Student: Which surface of the copper chaperone PCu(A)C does this nanobody cover?

The target is: MKFLLAVISLFFIQPDTIEIENAWIRNASTGMTTALFFDIINNGGKADTLSKVECSAAEIVQIHETFEDGDMMGMREVEAVIIEAHSTFSFKPMHHHVMLIKLKKDLKEGDKVDVVLQFNKAGKIKLQAEVKKMTMGKMKKNMH

The starting binder is: EVQLVESGGGLVQAGGSLRLSCVASGIRFGLLTMAWYRQPPGNERDWVATIVLSITIYADSVKGRFTVSRDNAKNTLYLQMNSLEPEDTATYYCWDFDRDIWGQGTLVTVSS

The predicted pose of the binder on its target:
């Protein structure tokens, strides 16, 4: 009687991957500046780094951080963003965002825009961001 | 409450110059992204110029004639408008990109 020792490999598939959710762009016309927002979900056991964003809809693409220093609000370009293991990092208004400077075409509500996020470990992640309408003059109260 | 207040509009003859100011209150802005827009009578609001950190970008119709700048010590955004033409007649607005806040506007009328 031969006993076969089955090695039970429990594949706990924790996707050791970066996931991108809720990608959107504020609508804007040719030549204007707008921003791209999204959530980065690091399901992996190691930190990763977002080091580049590509979007052919704009001439210049930069990662920016909005910061507070006392009663001053400022903005700066950042080279990279670290996404800790088992964490979510959100790009949202008044925080980190991707600036799309000098649009090459109109971005209208409902349009889908190709974006590439480059991570040091995960590599390139391609996605589409939905263009959403932001109405002028109404948004003072909606951010809190 | 954060507010933007434009000033410096008025009546000017074609070929003339004006400097518009946009003063922020309720917060001091540093290197924030700011823009100028204009709304010609009976038309939609058009983009004029943007300043993003050290980058300045202009609409083709104003390039070479208009200059955007800022003075952080005065919490003020400027639009220097030179070689004004009748089609530059509009209400000019400043805009805070991060807060999506507009000023009330300042009227520029360019007579021929």
């Amino acid at each position: 009687m031969k006993f076969l020792l089955a090695v039970i490999s429990l594949f706990f598939i924790q996707p050791d991957t970066i996931e991108i959710e809720n990608a959107w762009i504020r609508n804007a016309s040719t030549g204007m500046t707008t921003a791209l927002f999204f959530d980065i979900i690091n399901n992996g056991g190691k930190a990763d780094t977002l080091s580049k964003v590509e979007c052919s809809a704009a001439e210049i693409v930069q990662i920016h951080e909005t910061f507070e220093d006392g009663d001053m609000m400022g903005m700066r370009e950042v080279e990279a963003v670290i996404i800790e293991a088992h964490s979510t990092f959100s790009f949202k208004p008044m925080h980190h965002h991707v600036m799309l400077i000098k649009l090459k075409k109109d971005l209208k509500e409902g349009d889908k825009v190709d974006v590439v996020l480059q991570f040091n470990k995960a590599g390139k992640i391609k996605l589409q961001a939905e263009v959403k309408k932001m109405t002028m003059g109404k948004m003072k109260k909606n951010m809190h | 409450e954060v507010q933007l207040v434009e000033s410096g509009g008025g009546l000017v003859q074609a070929g003339g110059s004006l400097r518009l100011s946009c003063v922020a209150s309720g917060i001091r802005f540093g290197l924030l992204t700011m823009a100028w827009y204009r709304q010609p009578p009976g038309n939609e609001r058009d983009w004029v110029a943007t300043i993003v950190l050290s980058i300045t970008i202009y609409a083709d119709s104003v390039k070479g004639r208009f200059t955007v700048s800022r003075d952080n010590a005065k919490n003020t955004l400027y639009l220097q408008m030179n070689s004004l033409e009748p089609e530059d007649t509009a209400t000019y607005y400043c805009w805070d990109f991060d807060r999506d806040i507009w000023g009330q506007g300042t009227l520029v009328t360019v007579s021929s």

Tutor: Mostly strands rich in methionine. CDR1 lies along target Asp71 to Gly74, CDR2 covers target His64 and Ile101, and CDR3 reaches target Met94 and Met99. Numbering runs sequentially along each chain, without an antibody scheme. Every structure and outcome here is computed, not measured.

Student: The first round tries L53F, W95Y and F97S. Worth it?

Tutor: Probably not; binding is predicted to fall sharply. In the starting design, binder Leu53 rests against target His64, Trp95 grazes target Arg26, and Phe97 covers target Arg26, Thr34, Ala35 and Met99. Serine presumably cannot fill that space, but the variant has no reliable pose to inspect.

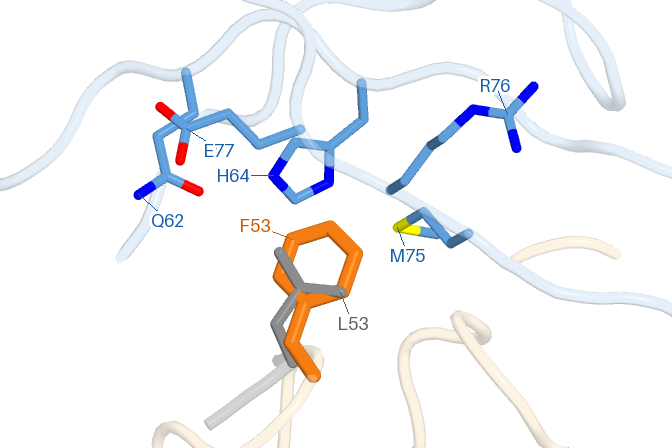
L53F is overlaid on the earlier pose near target His64 and Arg76, with the old side chain gray, the new one orange and target residues blue. Only one of the repeated predictions is pictured each time, with dashes for its possible hydrogen bonds; the text counts only contacts that most of the models share.

Student: Does F29Y with T33Y and L53Y retain, exceed or fall short of the binding of the template, our best design so far?

Tutor: It is predicted to fall far short. Originally, binder Phe29 skims target Met72 and Met73, and binder Thr33 meets target Met99. Tyrosines may crowd positions 33 and 53, though their placement is uncertain.

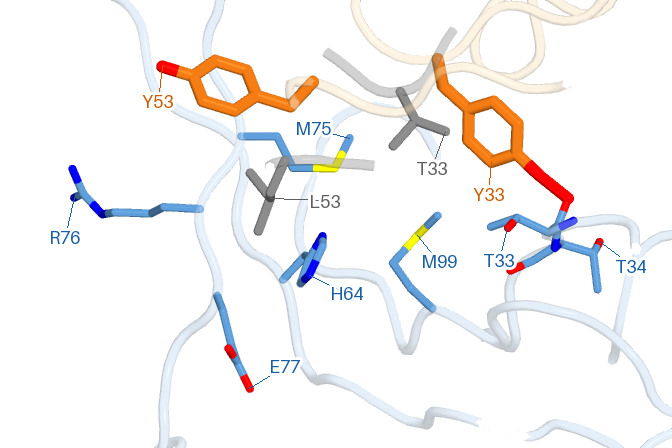
T33Y and L53Y appear with target His64, Met75 and Met99.

Student: Following I27D, L53F and D98S, how does the binder compare?

Tutor: It is expected to bind much worse. Binder Ile27 lies against target Met73, a greasy neighbor that may suit aspartate poorly, while binder Asp98 has only light contacts to lose. Without a trustworthy pose, the cause stays open.

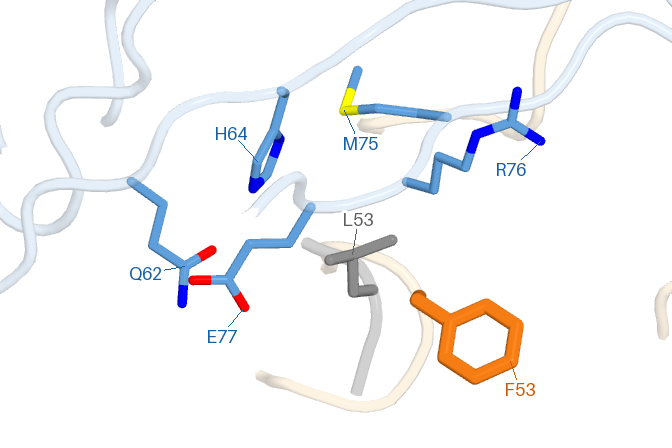
L53F is laid onto the earlier pose beside target Gln62 and His64.

Student: Are F97H, R99V and D100G worth making?

Tutor: Probably not; predicted binding drops. Histidine makes the binder's ring at 97 smaller and more polar, and valine lacks the reach of Arg99 toward target Met73 and Met94. Binder Asp100 is only marginally involved. The variant cannot be placed reliably, so lost packing is just a guess.

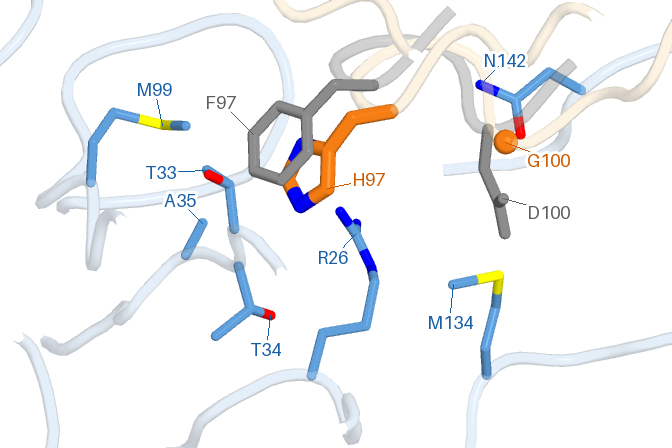
F97H and D100G are shown with target Arg26, Met99 and Met134.

Student: Does the L31I, L53W and D98Q variant match the template, beat it or fall short?

Tutor: It falls well short in the prediction, again with no dependable pose. Binder Leu31 and Asp98 have little contact to begin with. Every aromatic at binder 53 so far accompanies a large loss, suggesting limited room beside target His64.

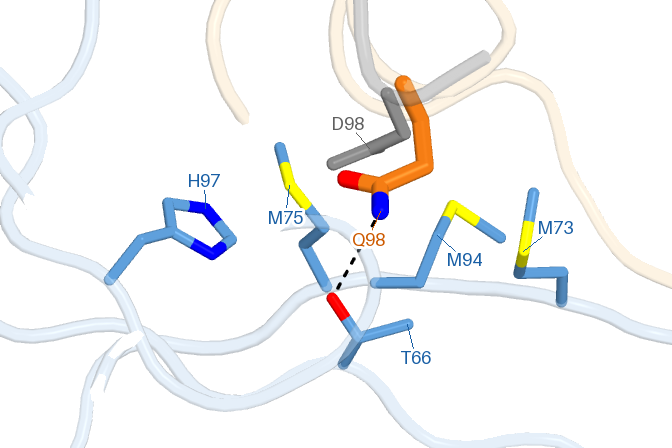
D98Q is drawn among target Thr66, Met75, Met94 and His97.

Student: How does the binder compare after D98Y alone?

Tutor: It is predicted to bind comparably. Where aspartate hardly reaches, tyrosine presses on target Met75, Met94 and His97 and hydrogen-bonds to that histidine. However, binder Arg99 leaves target Met94 and binder Trp102 leaves target Met136, perhaps cancelling the gain. The starting design remains the template.

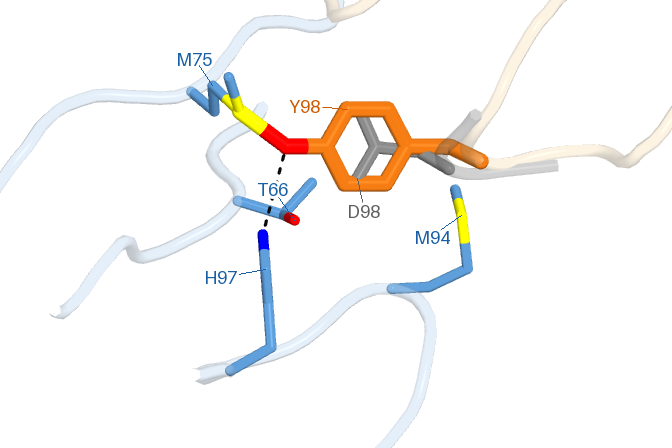
D98Y appears beside target Met75, Met94 and His97.

Student: What about L32S, I57T and R99L? Worth it?

Tutor: Probably, yes. A large gain in binding is predicted, and all three enter the template. Binder Ser32 gives up leucine's packing on target Met73 and Gly74, Thr57 keeps target Lys102 but loses Ile101, and Leu99 meets target Met73 and Met94 as arginine does. Binder Ile55 gains target Ile60, and Trp95 gains target Met134. Uncharged leucine may suit those methionines better, but the contacts don't explain so large a gain.

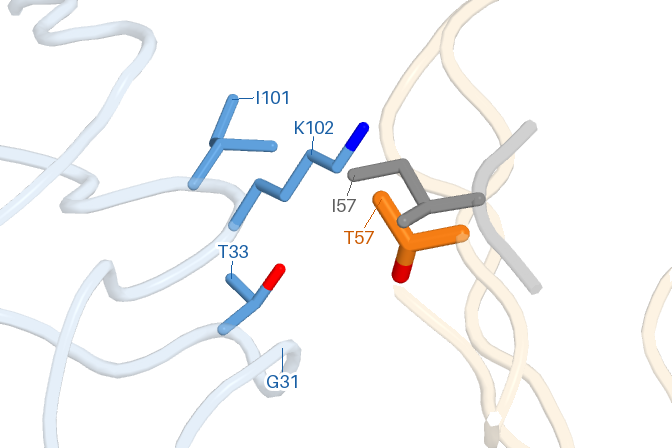
I57T is shown near target Ile101 and Lys102.

Student: Does D98L retain, exceed or fall short of this template's binding?

Tutor: It exceeds it in the prediction and is carried forward. Aspartate only brushes target Met94 and His97, whereas leucine nestles among target Thr66, Met73, Gly74, Met75 and Met94. Binder Trp102 also gains a hydrogen bond to the target Gly137 backbone, though Phe97 loses one to target Arg26. This lone substitution earns the credit, probably by replacing a charge with a hydrocarbon that fits a largely nonpolar pocket.

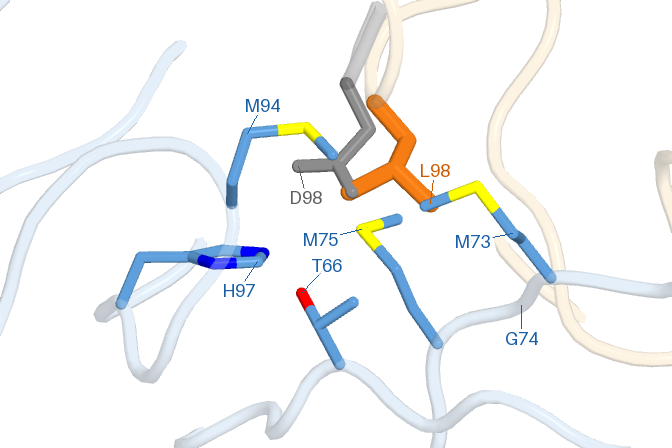
D98L is drawn with target Thr66, Met73, Met75 and Met94.

Student: Following R28K, F29S and G30R, where does the binder stand?

Tutor: It is predicted to bind better, and the template takes all three. Unlike glycine in the preceding template, binder Arg30 forms a salt bridge with target Asp69, lies against Met72 and Met73, and hydrogen-bonds backbone to backbone with Met73. Binder Lys28 keeps arginine's contacts and adds a salt bridge to target Asp71, while Ser29 makes little contact. Pairing positive charges with this acidic stretch plausibly helps.

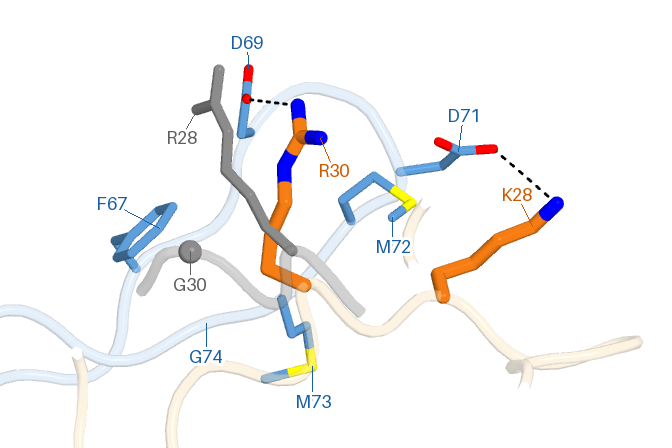
R28K and G30R appear near target Asp69, Asp71 and Met73, with the old binder laid onto the new pose.

Student: Would K28R, L98E and D100A be worthwhile?

Tutor: Probably not; weaker binding is predicted. Binder Arg28 lacks the salt bridge to target Asp71. Binder Glu98 hydrogen-bonds to the target Met75 backbone but loses Thr66, Met73 and Met94, and Ala100 drops aspartate's hydrogen bond to target Gly137. Any of these could matter.

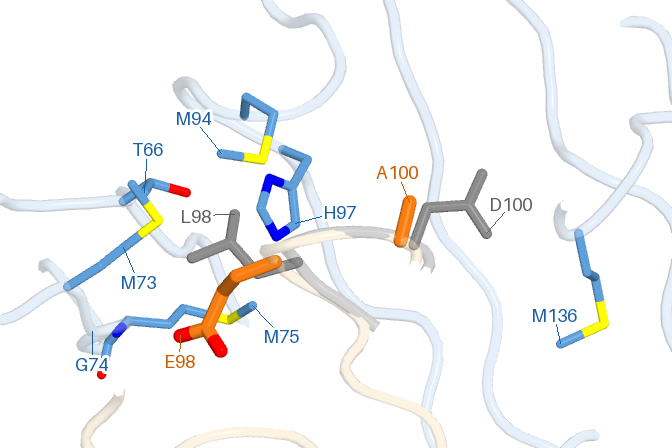
L98E and D100A are shown with target Met75, Met94 and Met136.

Student: With K28V, R30W and L53T, does binding hold, rise or fall short?

Tutor: Modelled binding falls far short. Binder Val28 and Trp30 keep their backbone bonds to target Met73, and the tryptophan adds target Phe67, but both salt bridges vanish. Binder Thr53 also loses leucine's packing on target His64 and Arg76. The added ring apparently cannot compensate.

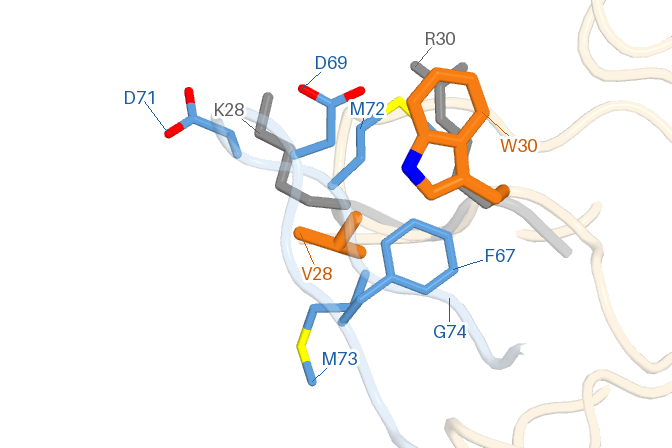
R30W and K28V appear beside target Phe67, Asp69 and Asp71.

Student: How does a round of K28A, F97H and D100Q compare?

Tutor: It is expected to bind worse. Binder Ala28 cannot reach target Asp71. Binder His97 keeps target Met99 but trades Thr34 and Ala35 for Met75, and binder Gln100 leaves target Met136 and Gly137 for Arg26. Their separate costs are unknown.

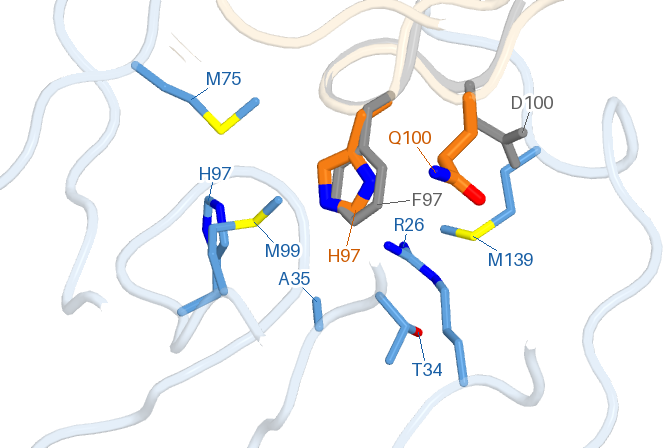
F97H and D100Q are drawn with target Arg26, Thr34, Ala35 and Met99.

Student: I'm thinking about S29W, T50I and L53F. Worth it?

Tutor: Probably not; a steep fall in binding is predicted. Binder Ile50 gains target Met32, but Trp29 finds no steady partner and Phe53 loses target Arg76. The pose shifts, and binder Ser32 loses its hydrogen bond to the target Met75 backbone. Extra bulk may be displacing the loops.

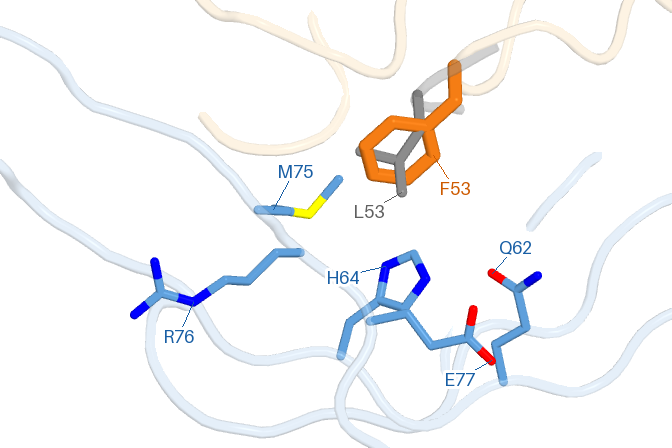
L53F is shown near target His64, Met75 and Arg76.

Student: Does T33L with I55L and L98M retain the template's binding, exceed it or fall short?

Tutor: It is predicted to fall short by a wide margin. Binder Leu33 makes fuller contact than threonine with target Met75 and Met99, but Leu55 loses target Ile60, and Met98 keeps only target Met73 and Gly74. Shape seems to matter even among hydrophobic residues.

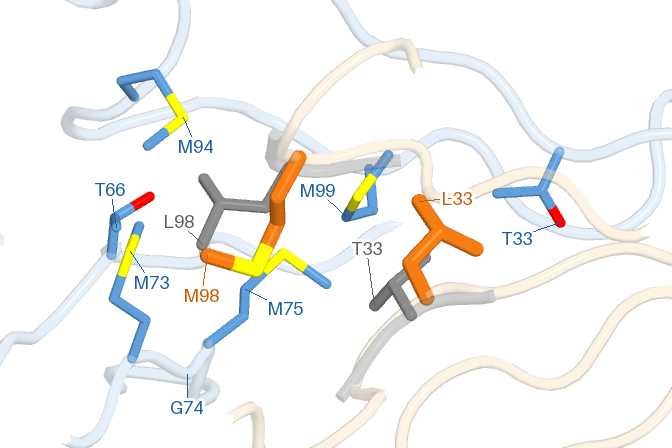
L98M and T33L appear with target Met73, Met75 and Met99.

Student: Following S29Y, L98Y and D100H, how does it fare?

Tutor: Its predicted binding is much worse. Binder Tyr98 again hydrogen-bonds to target His97, but misses Thr66, Met73 and Gly74. Binder Tyr29 gains target Met73, and His100 hydrogen-bonds to target Arg26 instead of Gly137. The binder shifts and its Lys28 loses packing on target Asp71 and Met72, so the new contacts may come at the expense of overall fit.

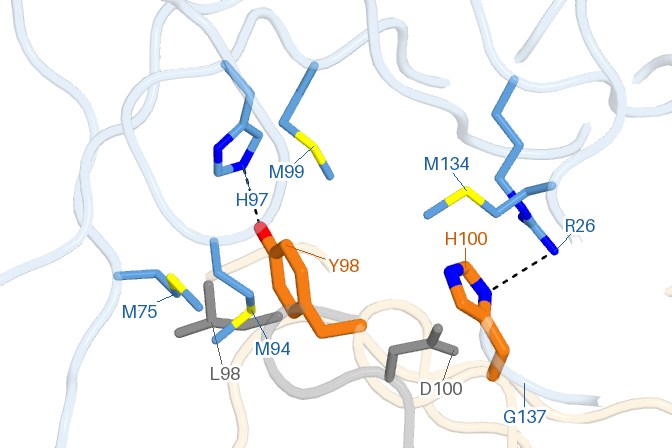
L98Y and D100H are drawn near target Arg26, His97 and Gly137.

Student: Are T33I, L53G and L98F worth a try?

Tutor: Probably not; computed binding drops greatly. Binder Ile33 settles against target Met75 and Met99, but Gly53 has no side chain for target His64, and Phe98 holds only target Met75 and Met94. The pose moves, and binder Lys28 and Arg30 both lose their backbone bonds to target Met73, likely loosening CDR1.

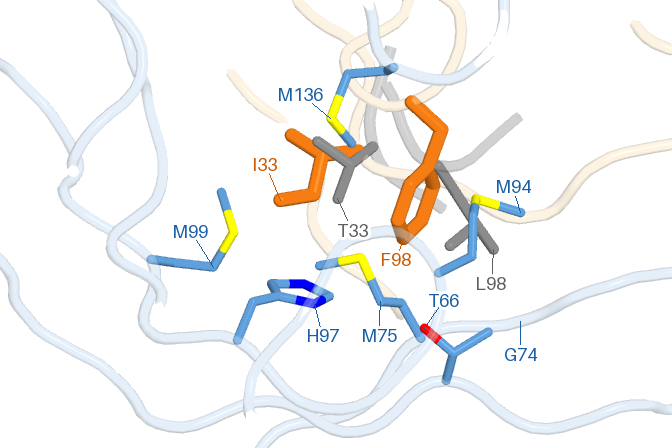
L98F and T33I are shown among target Met75, Met94 and Met99.

Student: Does the K28R, S29F and L98D variant equal, surpass or trail the template?

Tutor: It trails in predicted binding. Binder Phe29 gains target Met73 and Met94, but Arg28 loses target Asp71, and Asp98 only skims the pocket that leucine fills. That fits the earlier result for D98L alone.

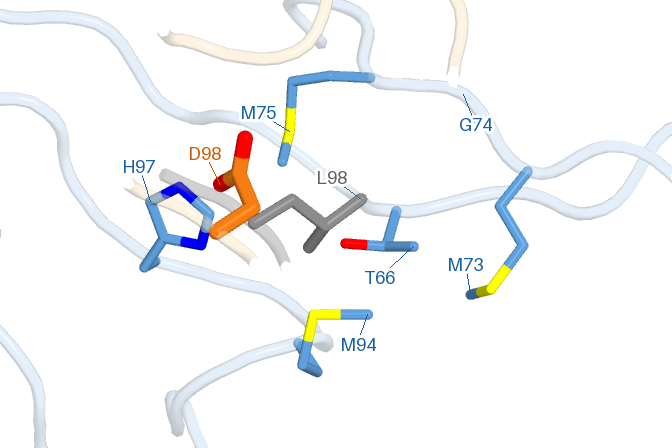
L98D appears with target Thr66, Met73, Met75 and Met94.

Student: And how does the binder compare following S29T, V52S and L98D?

Tutor: It is predicted to bind far worse. Binder Thr29 gains target Met72, but Asp98 again leaves the pocket unfilled, and Ser52 loses valine's contacts with target Thr33 and Ile101. Weakening two hydrophobic patches may explain the larger drop.

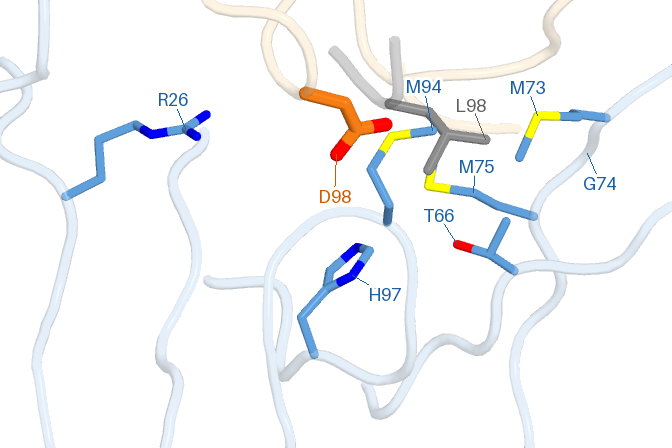
L98D is drawn with target Arg26, Met75, Met94 and His97.

Student: Which design comes out best overall?

Tutor: The template from the ninth round, carrying R28K, F29S, G30R, L32S, I57T, D98L and R99L. It is predicted to bind far better than the start, with a confidently modelled interface.

Its sequence is: EVQLVESGGGLVQAGGSLRLSCVASGIKSRLSTMAWYRQPPGNERDWVATIVLSITTYADSVKGRFTVSRDNAKNTLYLQMNSLEPEDTATYYCWDFLLDIWGQGTLVTVSS

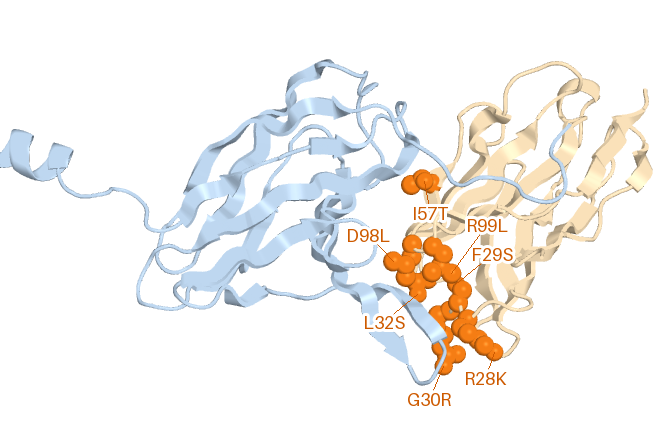
The whole final complex shows the target in pale blue and the binder in pale orange, with side chains that differ from the start as orange spheres.

Student: So what does this target want from a binder?

Tutor: The predictions favor well-fitted hydrophobic side chains, with positive charge at the acidic edge. The clearest case is leucine at binder 98, among target Met73, Met75 and Met94. The other preferences are inferred from grouped substitutions. In CDR1, Lys28 and Arg30 pair with target Asp71 and Asp69 while their backbones hold target Met73, and small Ser32 bonds to the target Met75 backbone. In CDR2, aliphatic Val52, Leu53 and Ile55 cover target Ile101, His64 and Ile60. In CDR3, Phe97 covers target Thr34, Ala35 and Met99, Leu99 meets target Met94, and Asp100 bonds to the target Gly137 backbone.

On the binder, the predictions argue against aromatic or smaller residues at 53, polar replacements at 52 or 97, giving up the CDR1 salt bridges, and exchanging Leu98 for an acid, a ring or even methionine.